Minibinder variants against a replication termination protein

The target is the replication termination protein from Bacillales: MSEQQSRGFLLKQRAFLKLYLLDIIAKQKGYGSQMLDDLRKEMKEFGYNPTHSEIYKTLHELYKEGIVTREKKIKGEPGVDFQEIVIYQLTDYGVEEAKLFKKQMKVELDRCVGLLNKALHDHYK

The starting minibinder, of 93 residues: GLEELMRRLRSMKGPTKADIIRGLIEVLKMYEDGEISKEEAVKGMIFLIDFTIITLEDDDLEFLIYALADKVENGYPDEDEMIREAERALAAQ

Predicted complex (target, then binder):
Amino acid sequence: MSEQQSRGFLLKQRAFLKLYLLDIIAKQKGYGSQMLDDLRKEMKEFGYNPTHSEIYKTLHELYKEGIVTREKKIKGEPGVDFQEIVIYQLTDYGVEEAKLFKKQMKVELDRCVGLLNKALHDHYK
Amino acid sequence: GLEELMRRLRSMKGPTKADIIRGLIEVLKMYEDGEISKEEAVKGMIFLIDFTIITLEDDDLEFLIYALADKVENGYPDEDEMIREAERALAAQ
């Protein structure tokens, strides 16, 4: 009841980001901090430019919920070429939670698309 | 500027929470003074988040930094208040 009124009009940005970040992490196995650049490129054509803070907040929450791990990986040698990167990986718990979340998000996405389509059909030819 | 700060932090053996908060204050002051742009300030704060993850894994510090980055990216930041918030965090160390 009040929860529905506090959801906002359509879909929360955080939920949308979580859908994409979980998929990227699952598919790219050990994905580093590059996720932000790749995601922003994909969303550019829709005028959506998620902020660095929104992405890191979402990743941090996934970490605190036990859905992902955060690992440091070192490549190269100090003094010659040296790079530290943060790698995110799904936990076993995270794999199952991502599946459940994806099913739940499908319902929400269908609702949002339905509302937008209603507006288009009611007011445009 | 920002490059010198990042080099200094990367060169530290066992950086402390205070070291990172001092770096955060430096970024915010450079932004307040107009020495760096909004985009540069955000990039500096993102570096500090990653650096915190790699070196300390300090949840409170991670939250502090990304909350301040959010204010810079998404709103009308009050630079003086952000600096005071970071200074209070430093004093608690």

The site runs from target loop residue T51 along a helix bearing H52, S53, Y56, K57, H60, Y63 and K64, onto strands bearing R70, K72, Q83 to V86 and Y88. The binder faces it mainly with helices 3 and 4. Every structure and binding outcome here is computed, not measured. Each design is compared with the parent sequence, meaning the best so far, and its mutations carry forward only if it improves on that parent.

1. I53→D + D70→A computes as strongly negative for binding against the parent sequence. In the parent, binder I53 on helix 3 rests against target R70 and V86, and binder D70 on helix 4 hydrogen-bonds to target S53. The variant cannot be placed reliably. Burying a carboxylate beside valine is a plausible cost, but the two mutations are not separated.

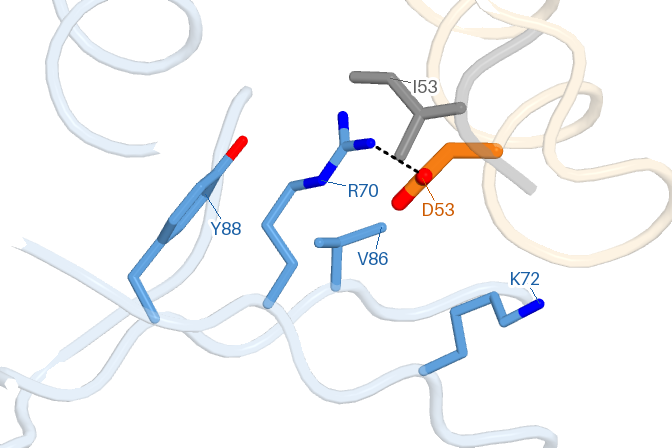
Binder I53→D with target R70, K72, V86 and Y88, showing the old side chain in gray, the new in orange and target residues in blue. Dashes in these pictures mark polar contacts in a single prediction; the description keeps to bonds found in a majority of the models.

2. For E62→P, the predicted call is no real change in binding. Binder E62 on helix 4 hydrogen-bonds to target H60 and forms a salt bridge with target R70; proline lies against target Y56 instead. The binder shifts, and its D59 picks up a salt bridge to that arginine, which may compensate.

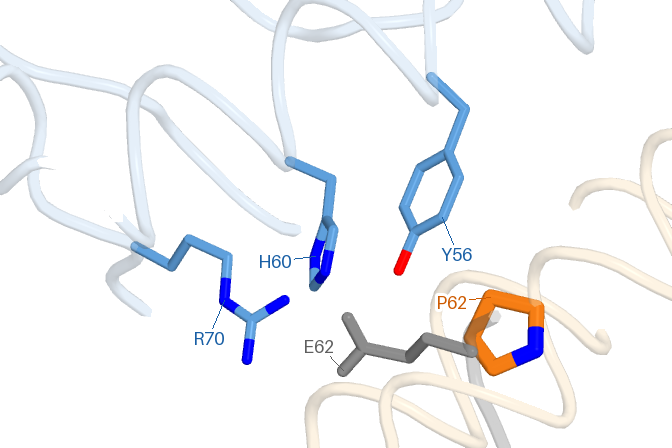
Binder E62→P with target Y56, H60 and R70.

3. With E57→T + D70→Q, the parent is expected to be roughly matched. Binder loop residue E57 only grazes target Y63 and R70, whereas threonine hydrogen-bonds to target K72. The glutamine stays against target S53 but moves its hydrogen bond to target E54. These polar changes bring no evident net benefit.

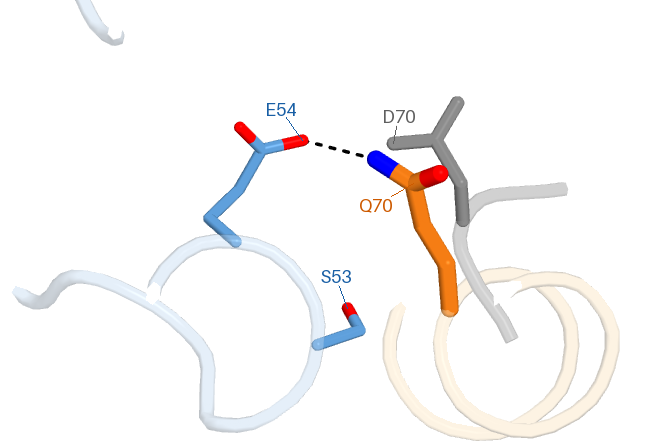
Binder D70→Q with target S53 and E54.

4. The I46→Y variant should bind more tightly, and becomes the parent sequence. This helix 3 position contacts target H52 and Y56 before and after, but the binder resettles: its R10 and Y66 gain hydrogen bonds to target Q83 and S53 respectively, and its I54 reaches target I85. The gain may reflect this repositioning as much as aromatic packing.

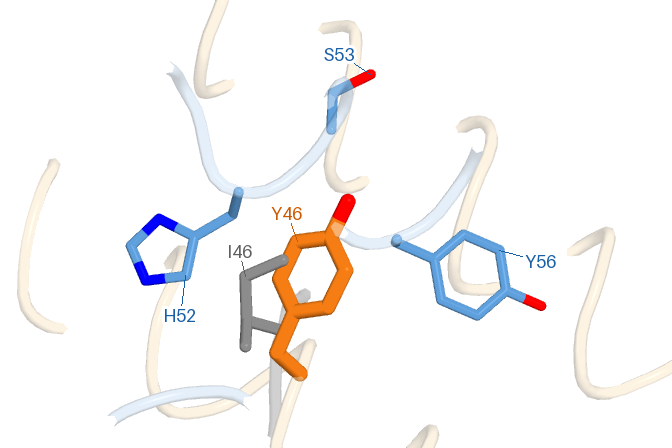
Binder I46→Y with target H52, S53 and Y56.

5. The V42→Y + D50→M variant loses predicted affinity. On helix 3, binder V42 sits against target H52, which tyrosine hardly contacts despite its size. Methionine keeps the aspartate's contact with target V86, while binder R10 trades target Q83 for E84. The ring may fit poorly, though either mutation could be responsible.

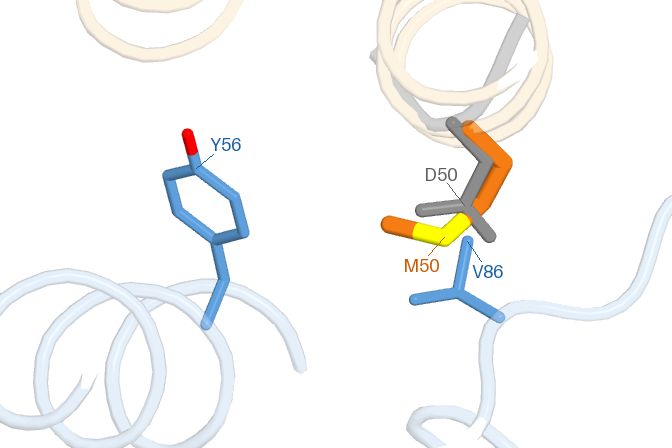
Binder D50→M with target Y56 and V86.

6. Computed against the parent, D70→N is flat for binding. Asparagine touches target S53 without the aspartate's hydrogen bond, and binder Y46 and E73 gain bonds to that serine. A negative charge at binder position 70 therefore looks dispensable.

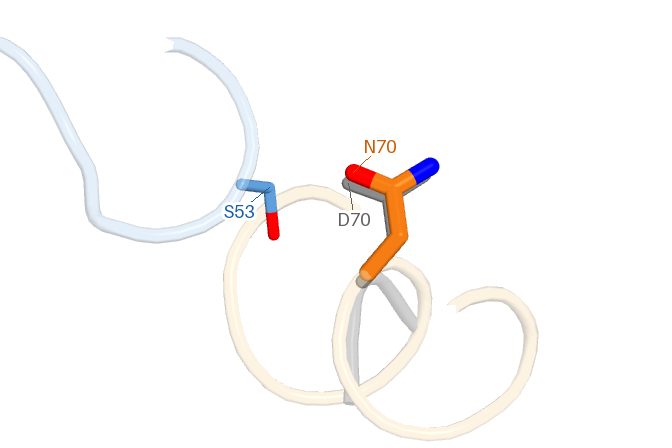
Binder D70→N with target S53.

7. For I54→L + Y66→I + D70→G, the prediction is reduced binding. Leucine on helix 3 keeps target K72, E84 and V86 but loses I85. On helix 4, isoleucine loses target K57, and neither it nor glycine keeps a hydrogen bond to target S53. Thinner packing or a helix loosened by glycine could explain the drop.

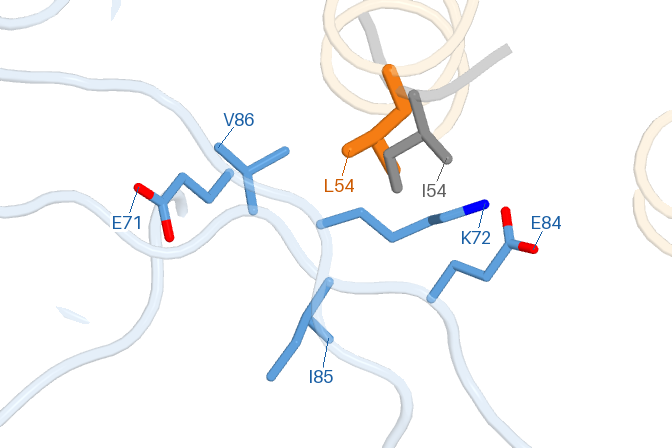
Binder I54→L with target E71, K72, E84, I85 and V86.

8. With N74→Y, the parent is predicted to remain much the better binder. Tyrosine keeps this helix 4 position against target T51 and adds a hydrogen bond to target R40. Elsewhere, some contacts form, but binder R10, V42 and I54 lose target Q83, H52 and I85 respectively. The bulky ring may disturb how the whole binder sits.

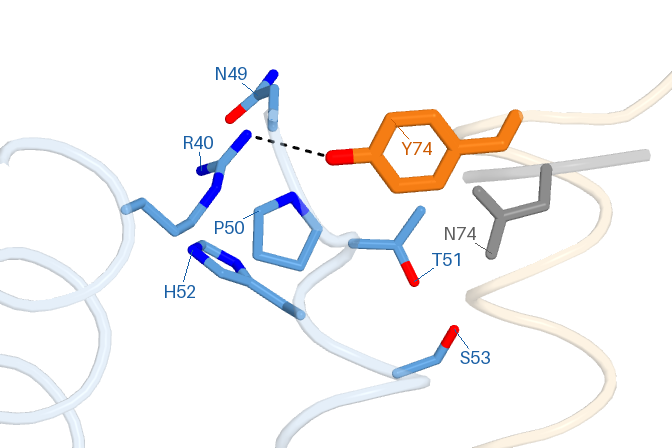
Binder N74→Y with target R40 and N49 through S53.

9. The Y46→T + D50→E variant should bind less tightly than the parent. Threonine still touches target H52 and Y56, while glutamate leaves target V86 to hydrogen-bond with Y56. Binder E62 and Y66 both lose contacts with that tyrosine, so the longer acid may be displacing useful neighbours, although its effect is not isolated.

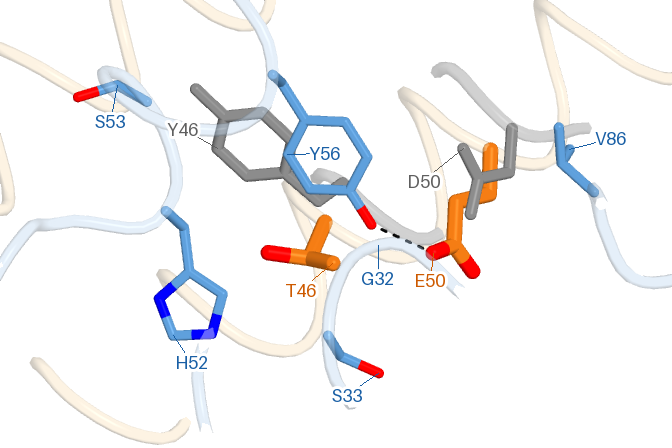
Binder Y46→T + D50→E with target H52, S53, Y56 and V86.

10. The D59→N + Y66→M variant loses affinity in the model. Binder D59, early in helix 4, forms a salt bridge with target K64; neutral asparagine gives this up and only brushes target H60 and R70. Methionine keeps target Y56 but exchanges S53 and K57 for H60. The missing charge pair is one likely contributor.

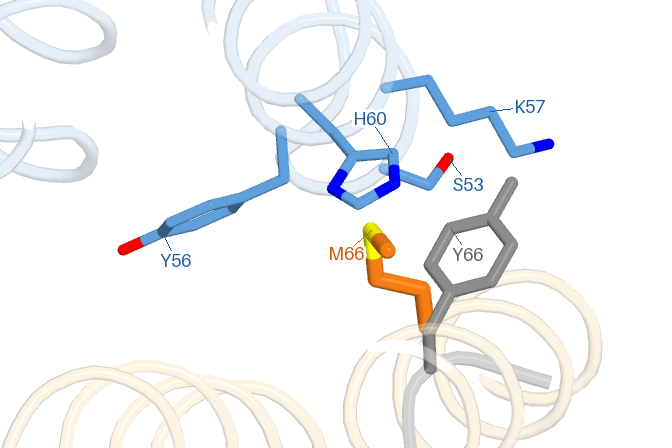
Binder Y66→M with target S53, Y56, K57 and H60.

11. Y46→S + F63→L + Y66→I computes as positive for binding, and all three carry forward. Serine keeps target Y56 but releases H52. Leucine on helix 4 meets target H60, where phenylalanine had no stable contact, and isoleucine holds target Y56 and K57 while releasing S53. Binder D50 and D59 gain hydrogen bonds to target Y56 and H60 respectively. Smaller side chains may let the helices fit together better, but the credit belongs to the set.

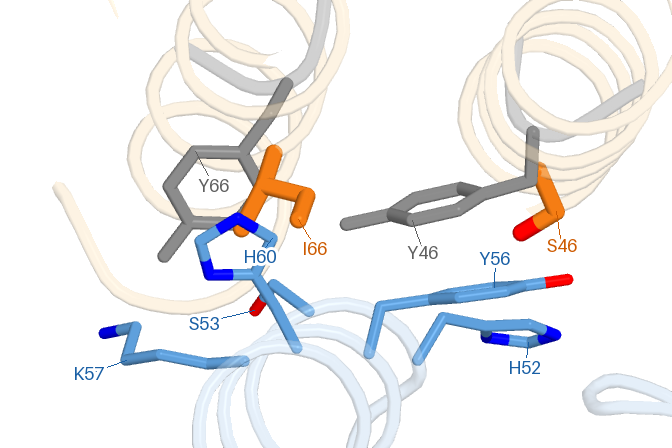
Binder Y66→I + Y46→S with target H52, S53, Y56, K57 and H60.

12. For T55→Y + D70→T, the predicted call is essentially unchanged binding. Binder T55 on helix 3 has no persistent partner, whereas tyrosine hydrogen-bonds to target E84. The new threonine preserves the bond to target S53. An added hydrogen bond may gain little when it must compete with water.

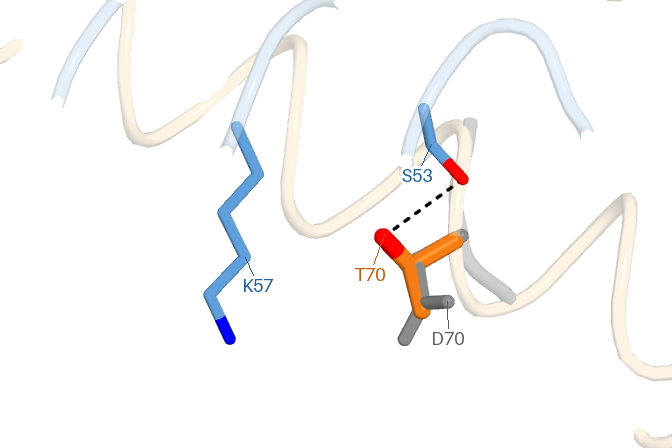
Binder D70→T with target S53 and K57.

13. With V42→A + I53→M, the design is expected to bind about as well as the parent. Alanine still touches target H52, and methionine keeps target R70 and V86 while adding Y56. Both positions seem to tolerate another nonpolar side chain that preserves their packing.

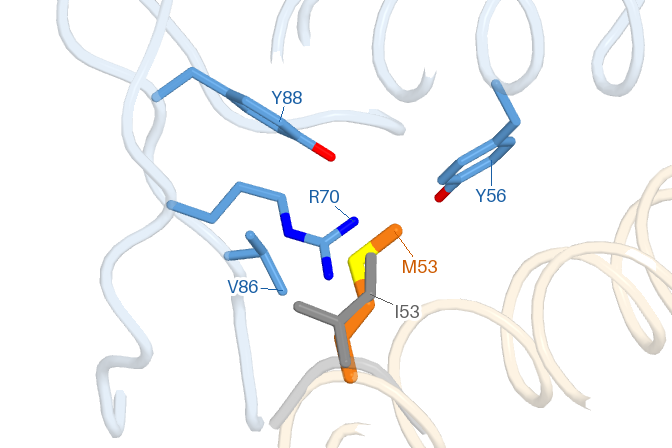
Binder I53→M with target Y56, R70, V86 and Y88.

14. The I49→Y + D59→L + E62→K variant is predicted to bind far less tightly. In the parent, binder I49 on helix 3 leans on target Y56, while binder D59 and E62 pair with target K64 and R70. No trustworthy complex emerges, so the new contacts are unknown. Removing both acids and adding lysine opposite a basic patch probably spoils the charge match; the larger ring may also contribute.

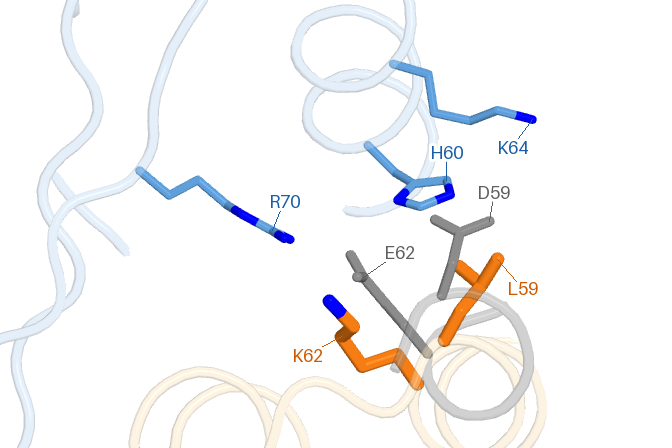
Binder D59→L + E62→K with target H60, K64 and R70.

15. The I49→W + E73→Q variant loses predicted affinity. Tryptophan stays on target Y56, but binder D50 loses its hold on that ring, suggesting crowding. Binder E73 on helix 4 hydrogen-bonds to the backbone of target H52 and S53, and glutamine loses the H52 backbone bond. A carboxylate may better suit the free backbone NH groups at the start of this target helix.

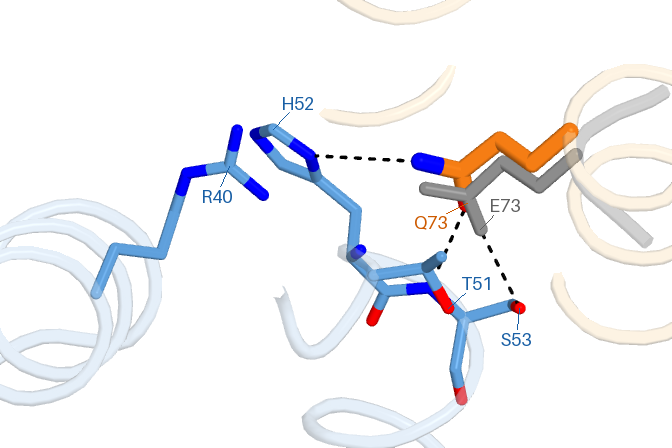
Binder E73→Q with target R40, T51, H52 and S53.

16. Computed against the parent, S46→L + I54→Y + N74→S is flat for binding. Leucine adds target H52 to the Y56 contact. Tyrosine hydrogen-bonds to target E84 but gives up I85 and V86, and serine drops the asparagine's bond to target S53. Gains and losses may simply cancel.

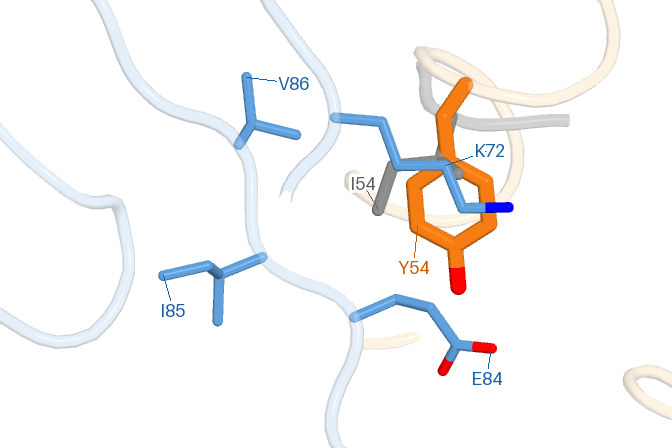
Binder I54→Y with target K72, E84, I85 and V86.

17. For E57→N + D70→A, the prediction is enhanced binding, and both are kept. Binder E57 has no lasting contact in this parent, whereas asparagine hydrogen-bonds to target Y63 and R70. Alanine surrenders the bond to target S53. The new loop contacts are the likelier source of the gain, though neither mutation is tested alone. Tolerance of alanine here also points toward I53→D as the problem in design 1.

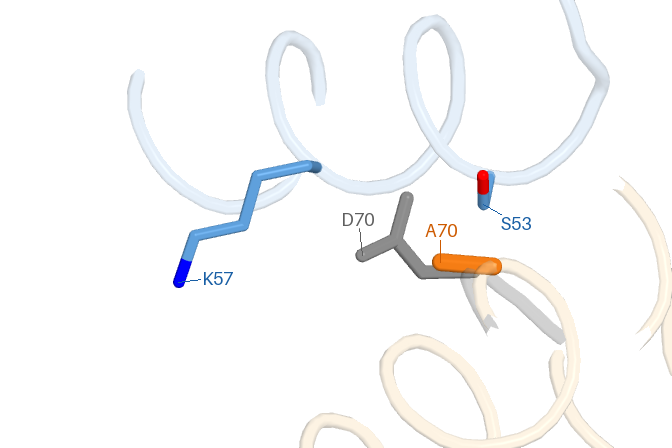
Binder D70→A with target S53 and K57.

Design 17 is the best overall, with a confidently modelled interface and far better predicted binding than the start. It carries I46→S + E57→N + F63→L + Y66→I + D70→A: GLEELMRRLRSMKGPTKADIIRGLIEVLKMYEDGEISKEEAVKGMSFLIDFTIITLNDDDLELLIIALAAKVENGYPDEDEMIREAERALAAQ

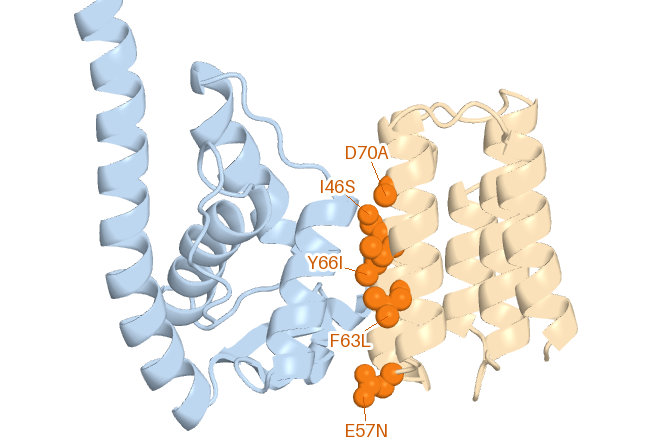
The final complex, with the target in pale blue, the binder in pale orange and side chains that differ from the start as orange spheres.

The predictions favor a binder with compact nonpolar packing flanked by polar anchors. Binder I49, L63 and I66 cover target Y56, K57 and H60, while binder I53 and I54 cover the strands around target V86. Binder position 46 takes varied sizes, with serine doing well alongside binder L63, I66 and a D50 that bonds to target Y56. The favored anchors are an acid at binder 59 for target K64, asparagine at binder 57 for target Y63 and R70, and glutamate at binder 73 for the backbone of target H52 and S53. Binder E62 also pairs with target R70 but appears replaceable, and binder position 70 is permissive.

The clearest thing to avoid in the binder is tyrosine at 74. With less certainty, because the mutations come in groups, the predictions also disfavor an acid at binder 53, large aromatics at 42 and 49, and stripping the negative charge from 59 and 62 opposite the target's basic patch.